# Swaps in a minibinder against O-acetylhomoserine sulfhydrylase

The surface this binder covered on O-acetylhomoserine sulfhydrylase / O-succinylhomoserine sulfhydrylase was mostly loops, with a little helix and strand. Every structure and binding effect described here was computed, and none was measured at the bench.

Target: MHQNPGPQEIRSLLSGAGTVAVVGLSDRPHRTSHAIARALQGFGFRIFPVNPNLRGPVLGEQPYSRVGEIPETVDIVDVFRRGETVMPVAEDAVAAGARVLWMQSGVVNEPAAAYAREHGLTVVMDRCIKVDYARLVGG

Starting binder, 63 residues: MLEKVMALVRKYGPDNTVDLYHQLREQTPYSEEQVSEIVRIASRYPLPEARRRLEELLEEFAR

Computed backbone of the complex, before any changes:
Amino acid sequence: MHQNPGPQEIRSLLSGAGTVAVVGLSDRPHRTSHAIARALQGFGFRIFPVNPNLRGPVLGEQPYSRVGEIPETVDIVDVFRRGETVMPVAEDAVAAGARVLWMQSGVVNEPAAAYAREHGLTVVMDRCIKVDYARLVGG
Amino acid sequence: MLEKVMALVRKYGPDNTVDLYHQLREQTPYSEEQVSEIVRIASRYPLPEARRRLEELLEEFAR
């Protein structure tokens, strides 16, 4: 069973990251994925929208269909997708050389967490990245 | 409480579990851990079975 890193480790990984791929980012402003991606931009992260259904820029950023298509280094892969669909995202995150797989509150996939950890990624599962940043980095 | 929880589960369903989580946190008095349990049931089971399991779970929360 996966155990999340402690508060100090989460603070460190959030403070040390600059880029976040937001997997399952909605283009509808009222959706949680959109609101959190906007908050991440406000914290100073560069975000990359990842969602094959996106038709144009979201929050000023061009979308990608998969994490592997992003031509820049991705520090955190932040996942808003259904738990049973997370494994392919974990595989993409590993292949892209990301440092962190972050599954948002309400997203749980133990096999995907184990896979990512076995390949050297830090995994945070079932937590909100916006809340953790505000509590642990901001203040 | 069951009916309020089920209304949110029906609206967001297994496809929108992050939104479901946050709506439950905003609209119910349940803790983060309790909401996580609700969302896991809602995402794992079809609605009729989810309802039965949630009814039992929410009764446990009320003790």

Each variant was made from the parent, meaning the best design up to that point. Swapped residues always belong to the binder.

## His22Trp

His22, in helix 2, had no contacts to assign, because the model could not reliably place the starting binder. Tryptophan brought a large predicted gain and became the parent. It lay against target Cys128 and Val131, where its broad ring probably supplied a hydrophobic anchor.

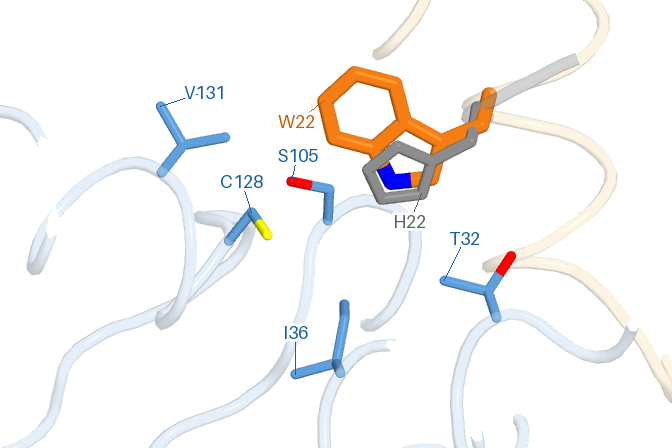
His22Trp near target Cys128 and Val131, with the old side chain gray, the new one orange and target residues blue. The close-ups each come from a single predicted structure, whose polar contacts are dashed; only those that persist from model to model count as bonds in the text.

## Val18Gly/Asp19Lys/Leu47Pro

In helix 2, Val18 touched target Thr32 and Phe80, while Asp19 formed a salt bridge to target Arg31 and hydrogen bonds to Thr32. Leu47, in helix 4, had no lasting contact. The variant came out far behind in the prediction, with no reliable placement. Lost packing, lysine facing arginine, or proline within a helix could each have been responsible.

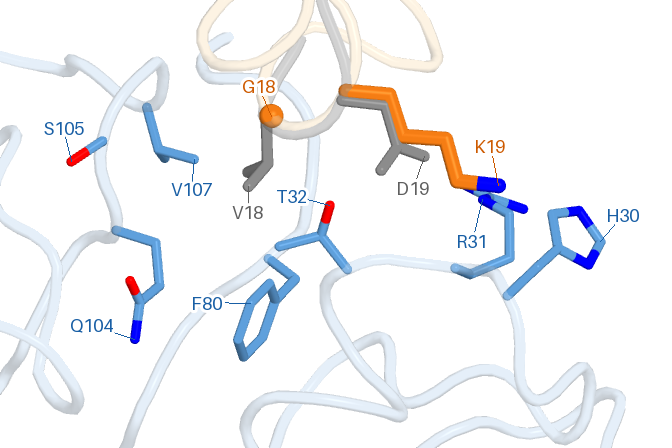
Val18Gly/Asp19Lys overlaid on the parent's pose, near target Arg31, Thr32 and Phe80.

## Trp22His/Arg40Gln/Leu54Ile

Trp22 rested on target Cys128 and Val131. Arg40, in helix 3, touched target Val108 and paired with Asp126, while Leu54, in helix 4, lay outside the interface. The predicted loss was large. No convincing complex formed, matching the earlier behavior of histidine at position 22.

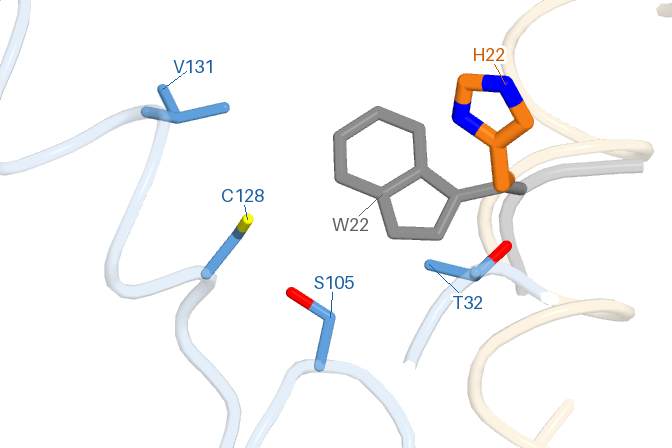
Trp22His beside target Cys128 and Val131.

## Thr17Pro

Thr17, at the start of helix 2, touched target Gly106 and hydrogen-bonded to its backbone. Proline was predicted to be beneficial and was kept. It leaned on target Arg82, while binder Val18 gained packing with target Gln104, and binder Asp19 with target Arg31. Proline suits a helix's first turn and may have steadied this segment.

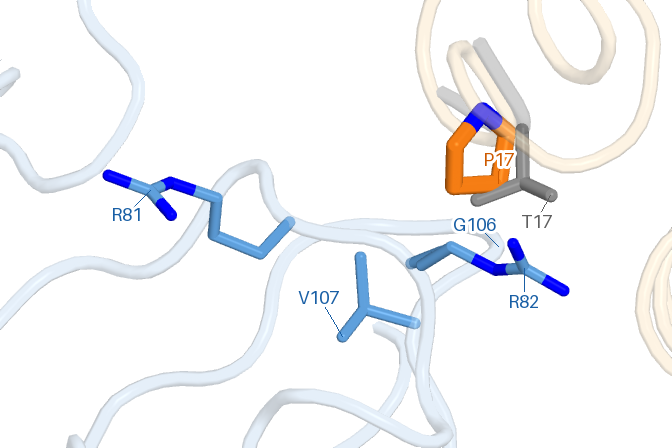
Thr17Pro with target Arg82 and Gly106.

## Asn16Met/Asp19Leu/Val39Asn

Loop residue Asn16 hydrogen-bonded to target Arg31, Asp19 held target Arg31 and Thr32, and Val39, in helix 3, covered target Gly106. This variant was much less likely to bind, by the model, and could not be docked reliably. Replacing two of the arginine's polar partners with greasy side chains was a plausible cause.

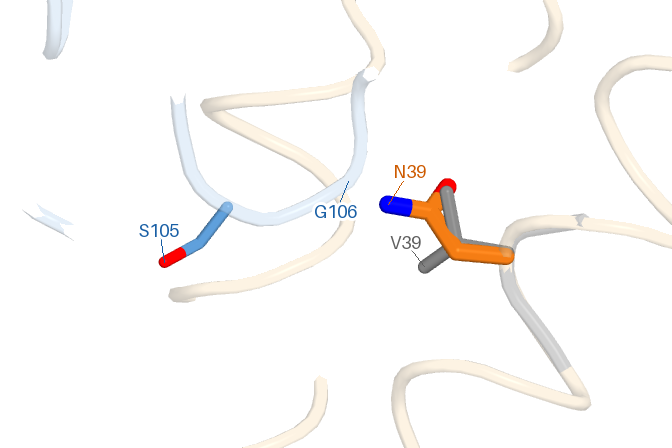
Val39Asn overlaid on the parent's pose, near target Ser105 and Gly106.

## Tyr21Ile

Tyr21, in helix 2, lay across target Ser105 and Gly106. Isoleucine was predicted to be strongly deleterious, leaving the binder's position uncertain. A flat ring probably covered this exposed backbone in a way that a shorter, branched side chain could not.

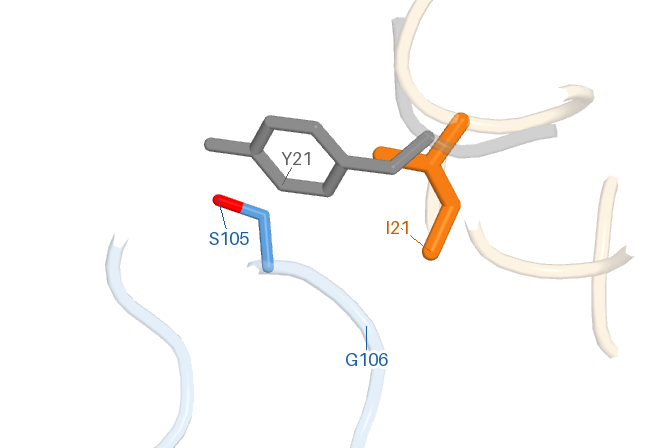
Tyr21Ile beside target Ser105 and Gly106.

## Asn16Gln/Glu33Ala/Arg40Gln

Asn16 bonded to target Arg31, Arg40 met target Val108 and Asp126, and Glu33, in helix 3, had no regular target partner. The trio came out ahead in the prediction and became the parent. Gln16 kept the hydrogen bond and added packing on Arg31, perhaps through its longer reach. Gln40 retained Val108 but gave up the salt bridge. No single swap could be credited.

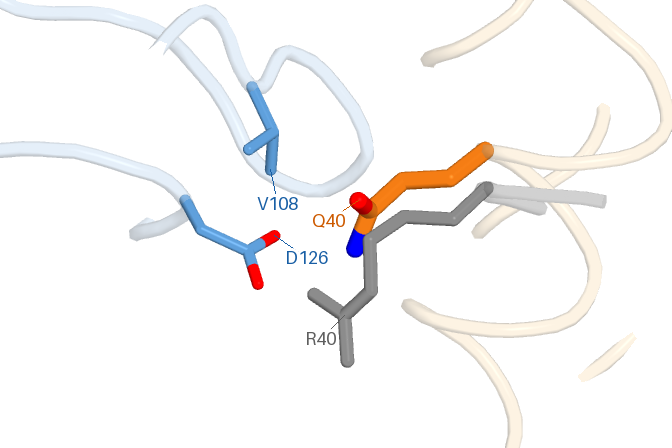
Arg40Gln with target Val108 and Asp126.

## Gln16Gly/Val18Gly/Asp19Glu

Gln16 and Asp19 both engaged target Arg31, and Val18 sat among target Thr32, Phe80 and Gln104. A large predicted loss followed, with no trustworthy binding geometry. The two glycines likely removed packing and loosened the backbone.

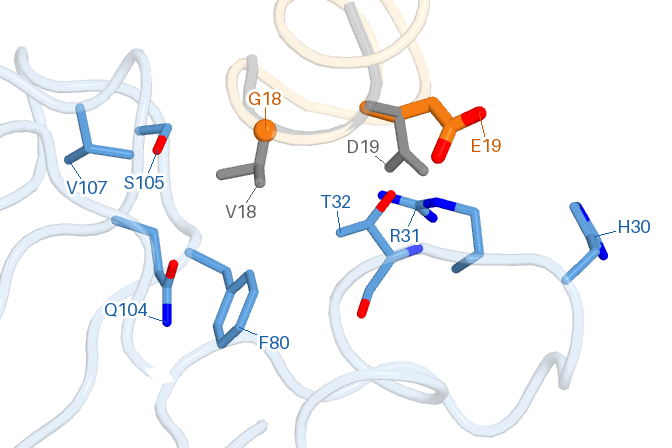
Val18Gly/Asp19Glu overlaid on the parent's pose, near target Arg31, Thr32 and Phe80.

## Tyr21His/Val39His/Ser43Asp

Tyr21 and Val39 shared target Gly106, while Ser43, in helix 3, grazed target Arg82 and Glu84. The prediction put this variant far behind. Both histidines preserved the old contacts and Asp43 remained peripheral, so contacts did not explain the drop.

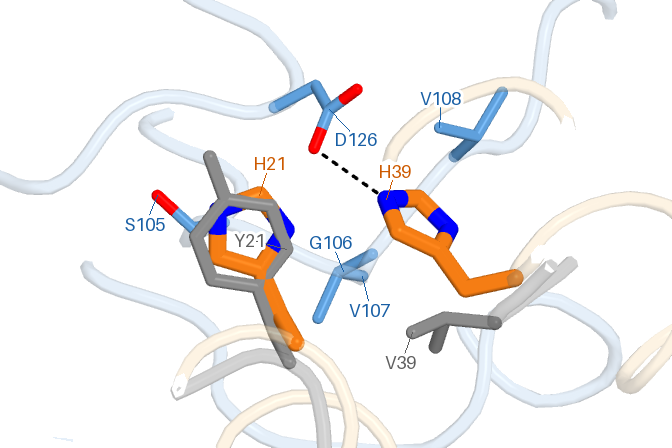
Tyr21His/Val39His around target Ser105 and Gly106.

## Glu55Ala

Glu55, in helix 4, made no persistent contact with the target. The swap was predicted to be neutral, and the parent stayed. Alanine made none either, as expected away from the interface.

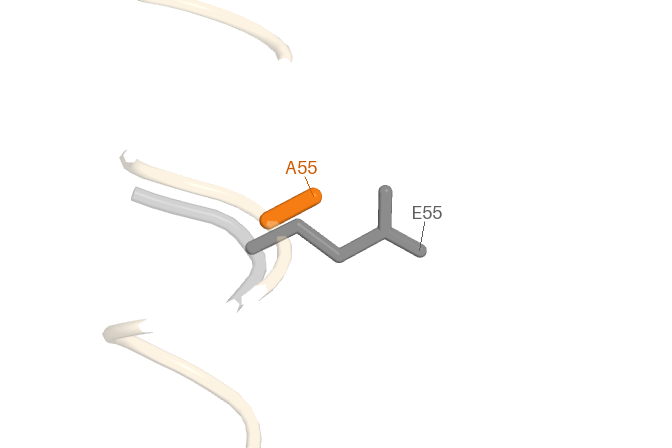
Glu55Ala, with no target residue close enough to draw.

## Gln16Asn/Asp19Glu/Gln40Arg

Gln16 and Asp19 held target Arg31, and Gln40 touched target Val108. Together the swaps were predicted to be deleterious. Asn16 only brushed Arg31, and Glu19 kept its polar bonds but lost its packing there. Binder Val18 lost target Gln104, and binder Tyr21 lost target Gly106, suggesting that helix 2 had shifted. Arg40's restored salt bridge to target Asp126 did not compensate.

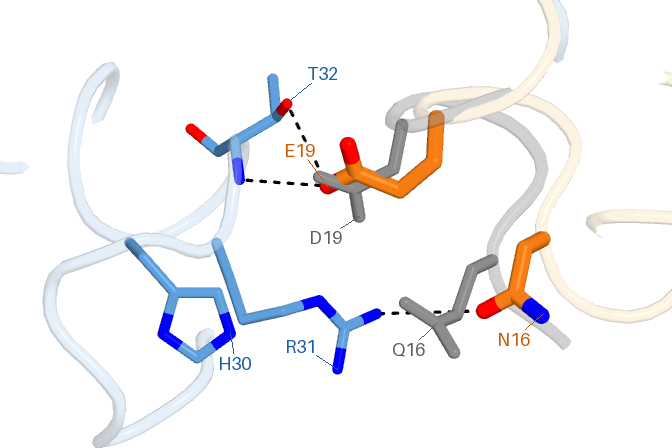
Gln16Asn/Asp19Glu near target Arg31 and Thr32.

## Val18Ile/Tyr21Asn/Trp22Val

These helix 2 residues covered a patch including target Phe80, Gly106 and Cys128. The model made binding much less likely after the swaps. Ile18 added contacts with target Ser105, but Asn21 lost Gly106, Val22 merely skimmed target Thr32, and binder Asp15 and Gln16 changed partners. Losing both aromatic rings probably outweighed the additions.

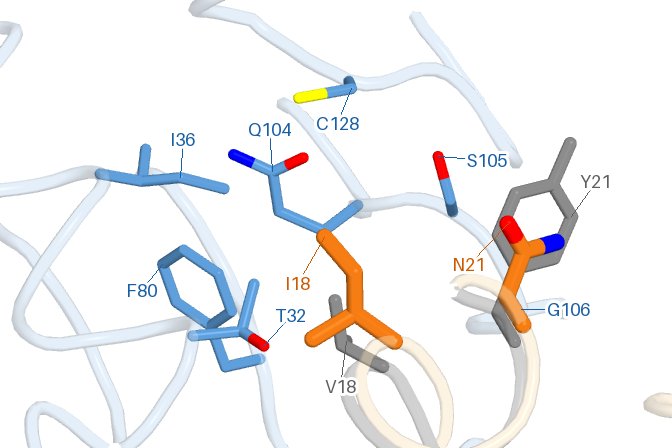
Val18Ile/Tyr21Asn with target Phe80, Ser105 and Gly106.

## Asp15Leu/Asp19Leu/Val39Phe

Loop residue Asp15 paired with target Arg82, Asp19 paired with target Arg31, and Val39 touched target Gly106. The result was a large predicted loss, without a dependable pose. Neither leucine could form a salt bridge, and phenylalanine may have crowded the glycine.

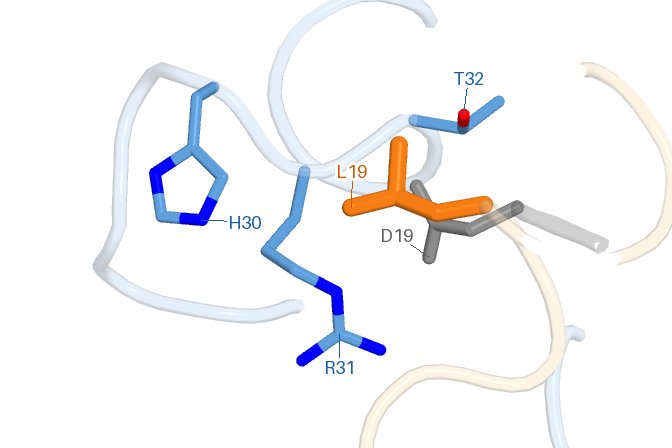
Asp19Leu overlaid on the parent's pose, near target Arg31 and Thr32.

## Pro14Trp

Pro14, in the loop before helix 2, just reached target Arg82. Tryptophan came out level in the prediction and was not kept. It rested against Arg82, but binder Asp15 lost its salt bridge there, so the effects may have canceled.

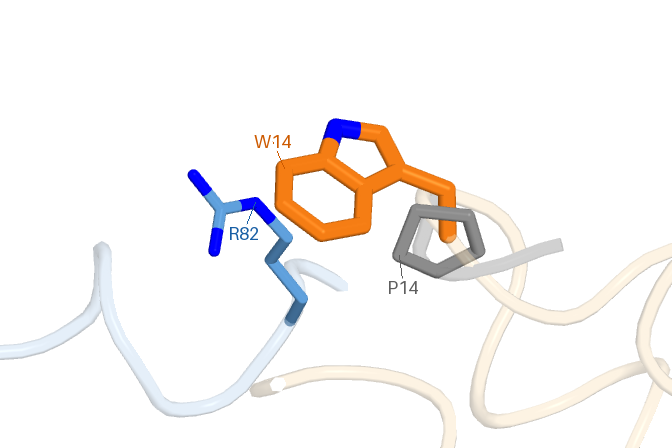
Pro14Trp beside target Arg82.

## Glu32Pro/Pro48Ala/Leu54Ile

Glu32, in helix 3, and Pro48 and Leu54, in helix 4, all lacked stable target contacts. The combination gave a predicted gain and was carried forward. The new residues also stayed off the target, although binder Arg44 now met target Glu84. An indirect adjustment of the helices was possible, but the responsible swap was unclear.

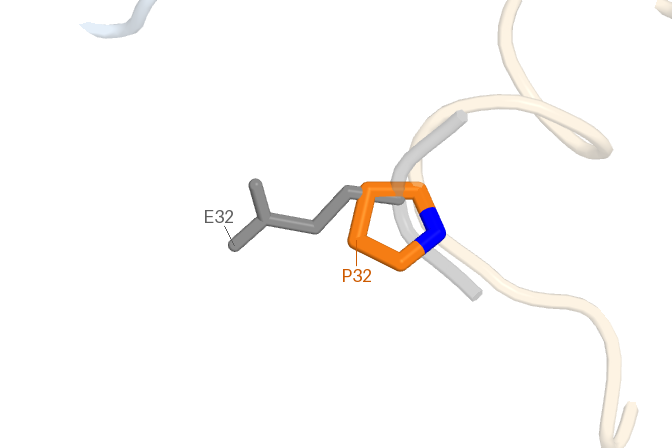
Glu32Pro, with no target residue near enough to show.

## Pro17Glu

In this parent, Pro17 nestled against target Arg81 and Arg82. Glutamate fell far behind in the prediction. It touched only Arg82, without a salt bridge, and binder Gln16, Asp19 and Arg44 each lost a contact. Proline's shape and rigidity apparently mattered more than complementary charge.

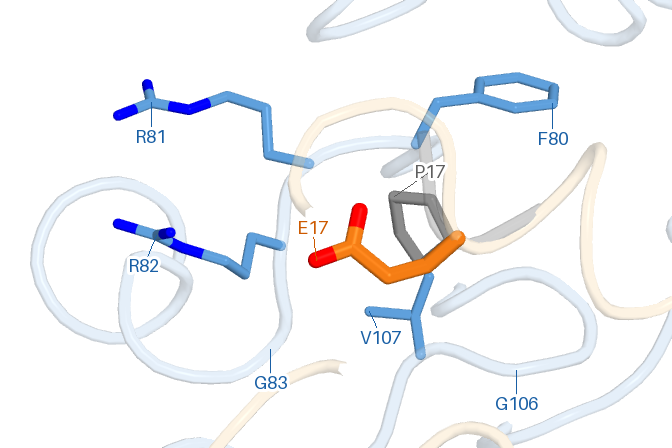
Pro17Glu near target Arg81 and Arg82.

## Tyr21His/Trp22Asn/Ser36Lys

Tyr21 covered target Ser105 and Gly106, Trp22 touched target Cys128, and Ser36, in helix 3, hydrogen-bonded to target Asp126. These swaps were predicted to be strongly deleterious. Lys36 gained a salt bridge to Asp126, but His21 lost Gly106 and Asn22 lost Cys128. The added ion pair seemingly could not replace the aromatic packing.

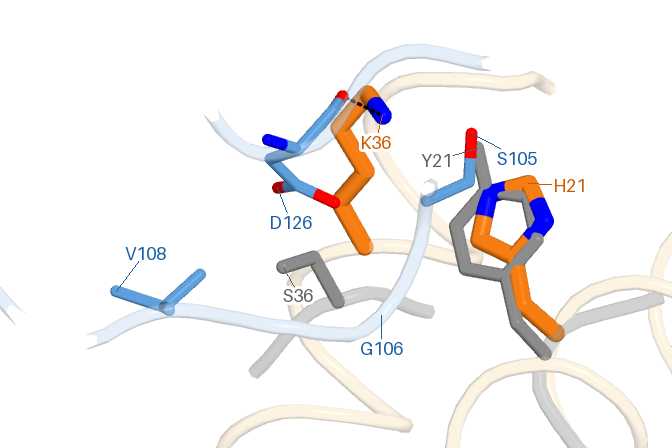
Tyr21His/Ser36Lys with target Ser105, Gly106 and Asp126.

## Lys11Glu/Gln16Glu/Asp19Glu

Lys11, in helix 1, lay off the interface, while Gln16 and Asp19 gripped target Arg31. The variant was far less likely to bind, by the model. Glu16 and Glu19 both formed salt bridges to Arg31, but binder Val18 lost target Gln104 and binder Arg44 lost target Glu84. The longer acid at position 19 may have disturbed the fit, though it was never tested alone.

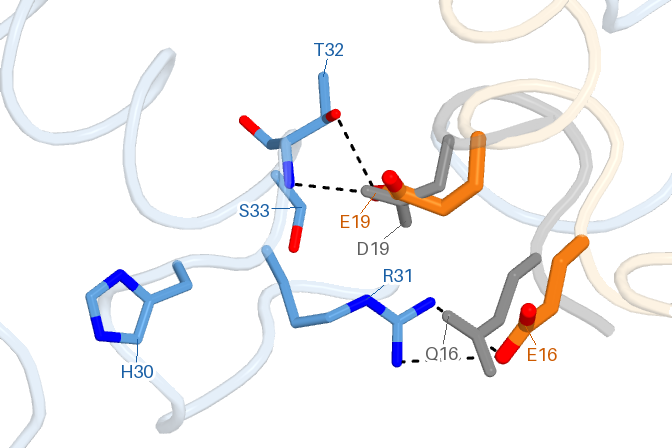
Gln16Glu/Asp19Glu near target Arg31 and Thr32.

## The final design and what the target wants

The best design overall was the Glu32Pro/Pro48Ala/Leu54Ile variant, which also inherited His22Trp, Thr17Pro and Asn16Gln/Glu33Ala/Arg40Gln.

Final binder: MLEKVMALVRKYGPDQPVDLYWQLREQTPYSPAQVSEIVQIASRYPLAEARRRIEELLEEFAR

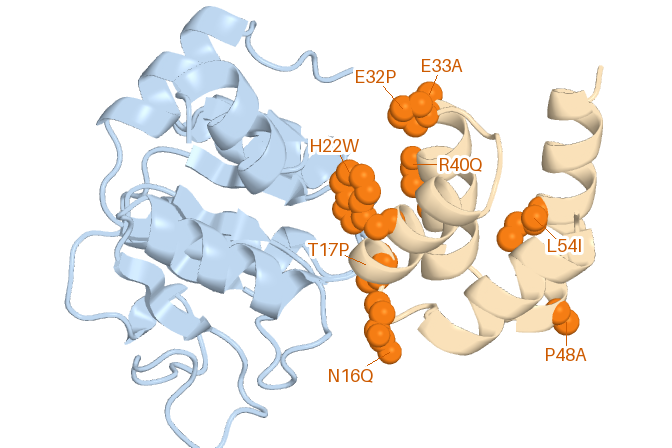
The final complex, with the target pale blue, the binder pale orange and side chains that differ from the start as orange spheres.

The predictions favored an interface centered on binder helix 2. Single swaps gave the firmest evidence: tryptophan at 22 against target Cys128, tyrosine at 21 over target Ser105 and Gly106, and proline at 17 beside target Arg81 and Arg82.

Combined swaps pointed more tentatively to a compact hydrophobic residue at 18 for target Phe80, a short acid at 19 for target Arg31 and Thr32, and glutamine at 16 alongside it. Around that core, binder Asp15 paired with target Arg82, while binder Val39 and Gln40 covered target Gly106 and Val108.

The model disfavored variants that shrank the aromatics, put glycine at 18, or replaced Asp19 or Val39. Extra salt bridges did not rescue designs that had lost packing, so the predictions favored preserving close fit before adding charge.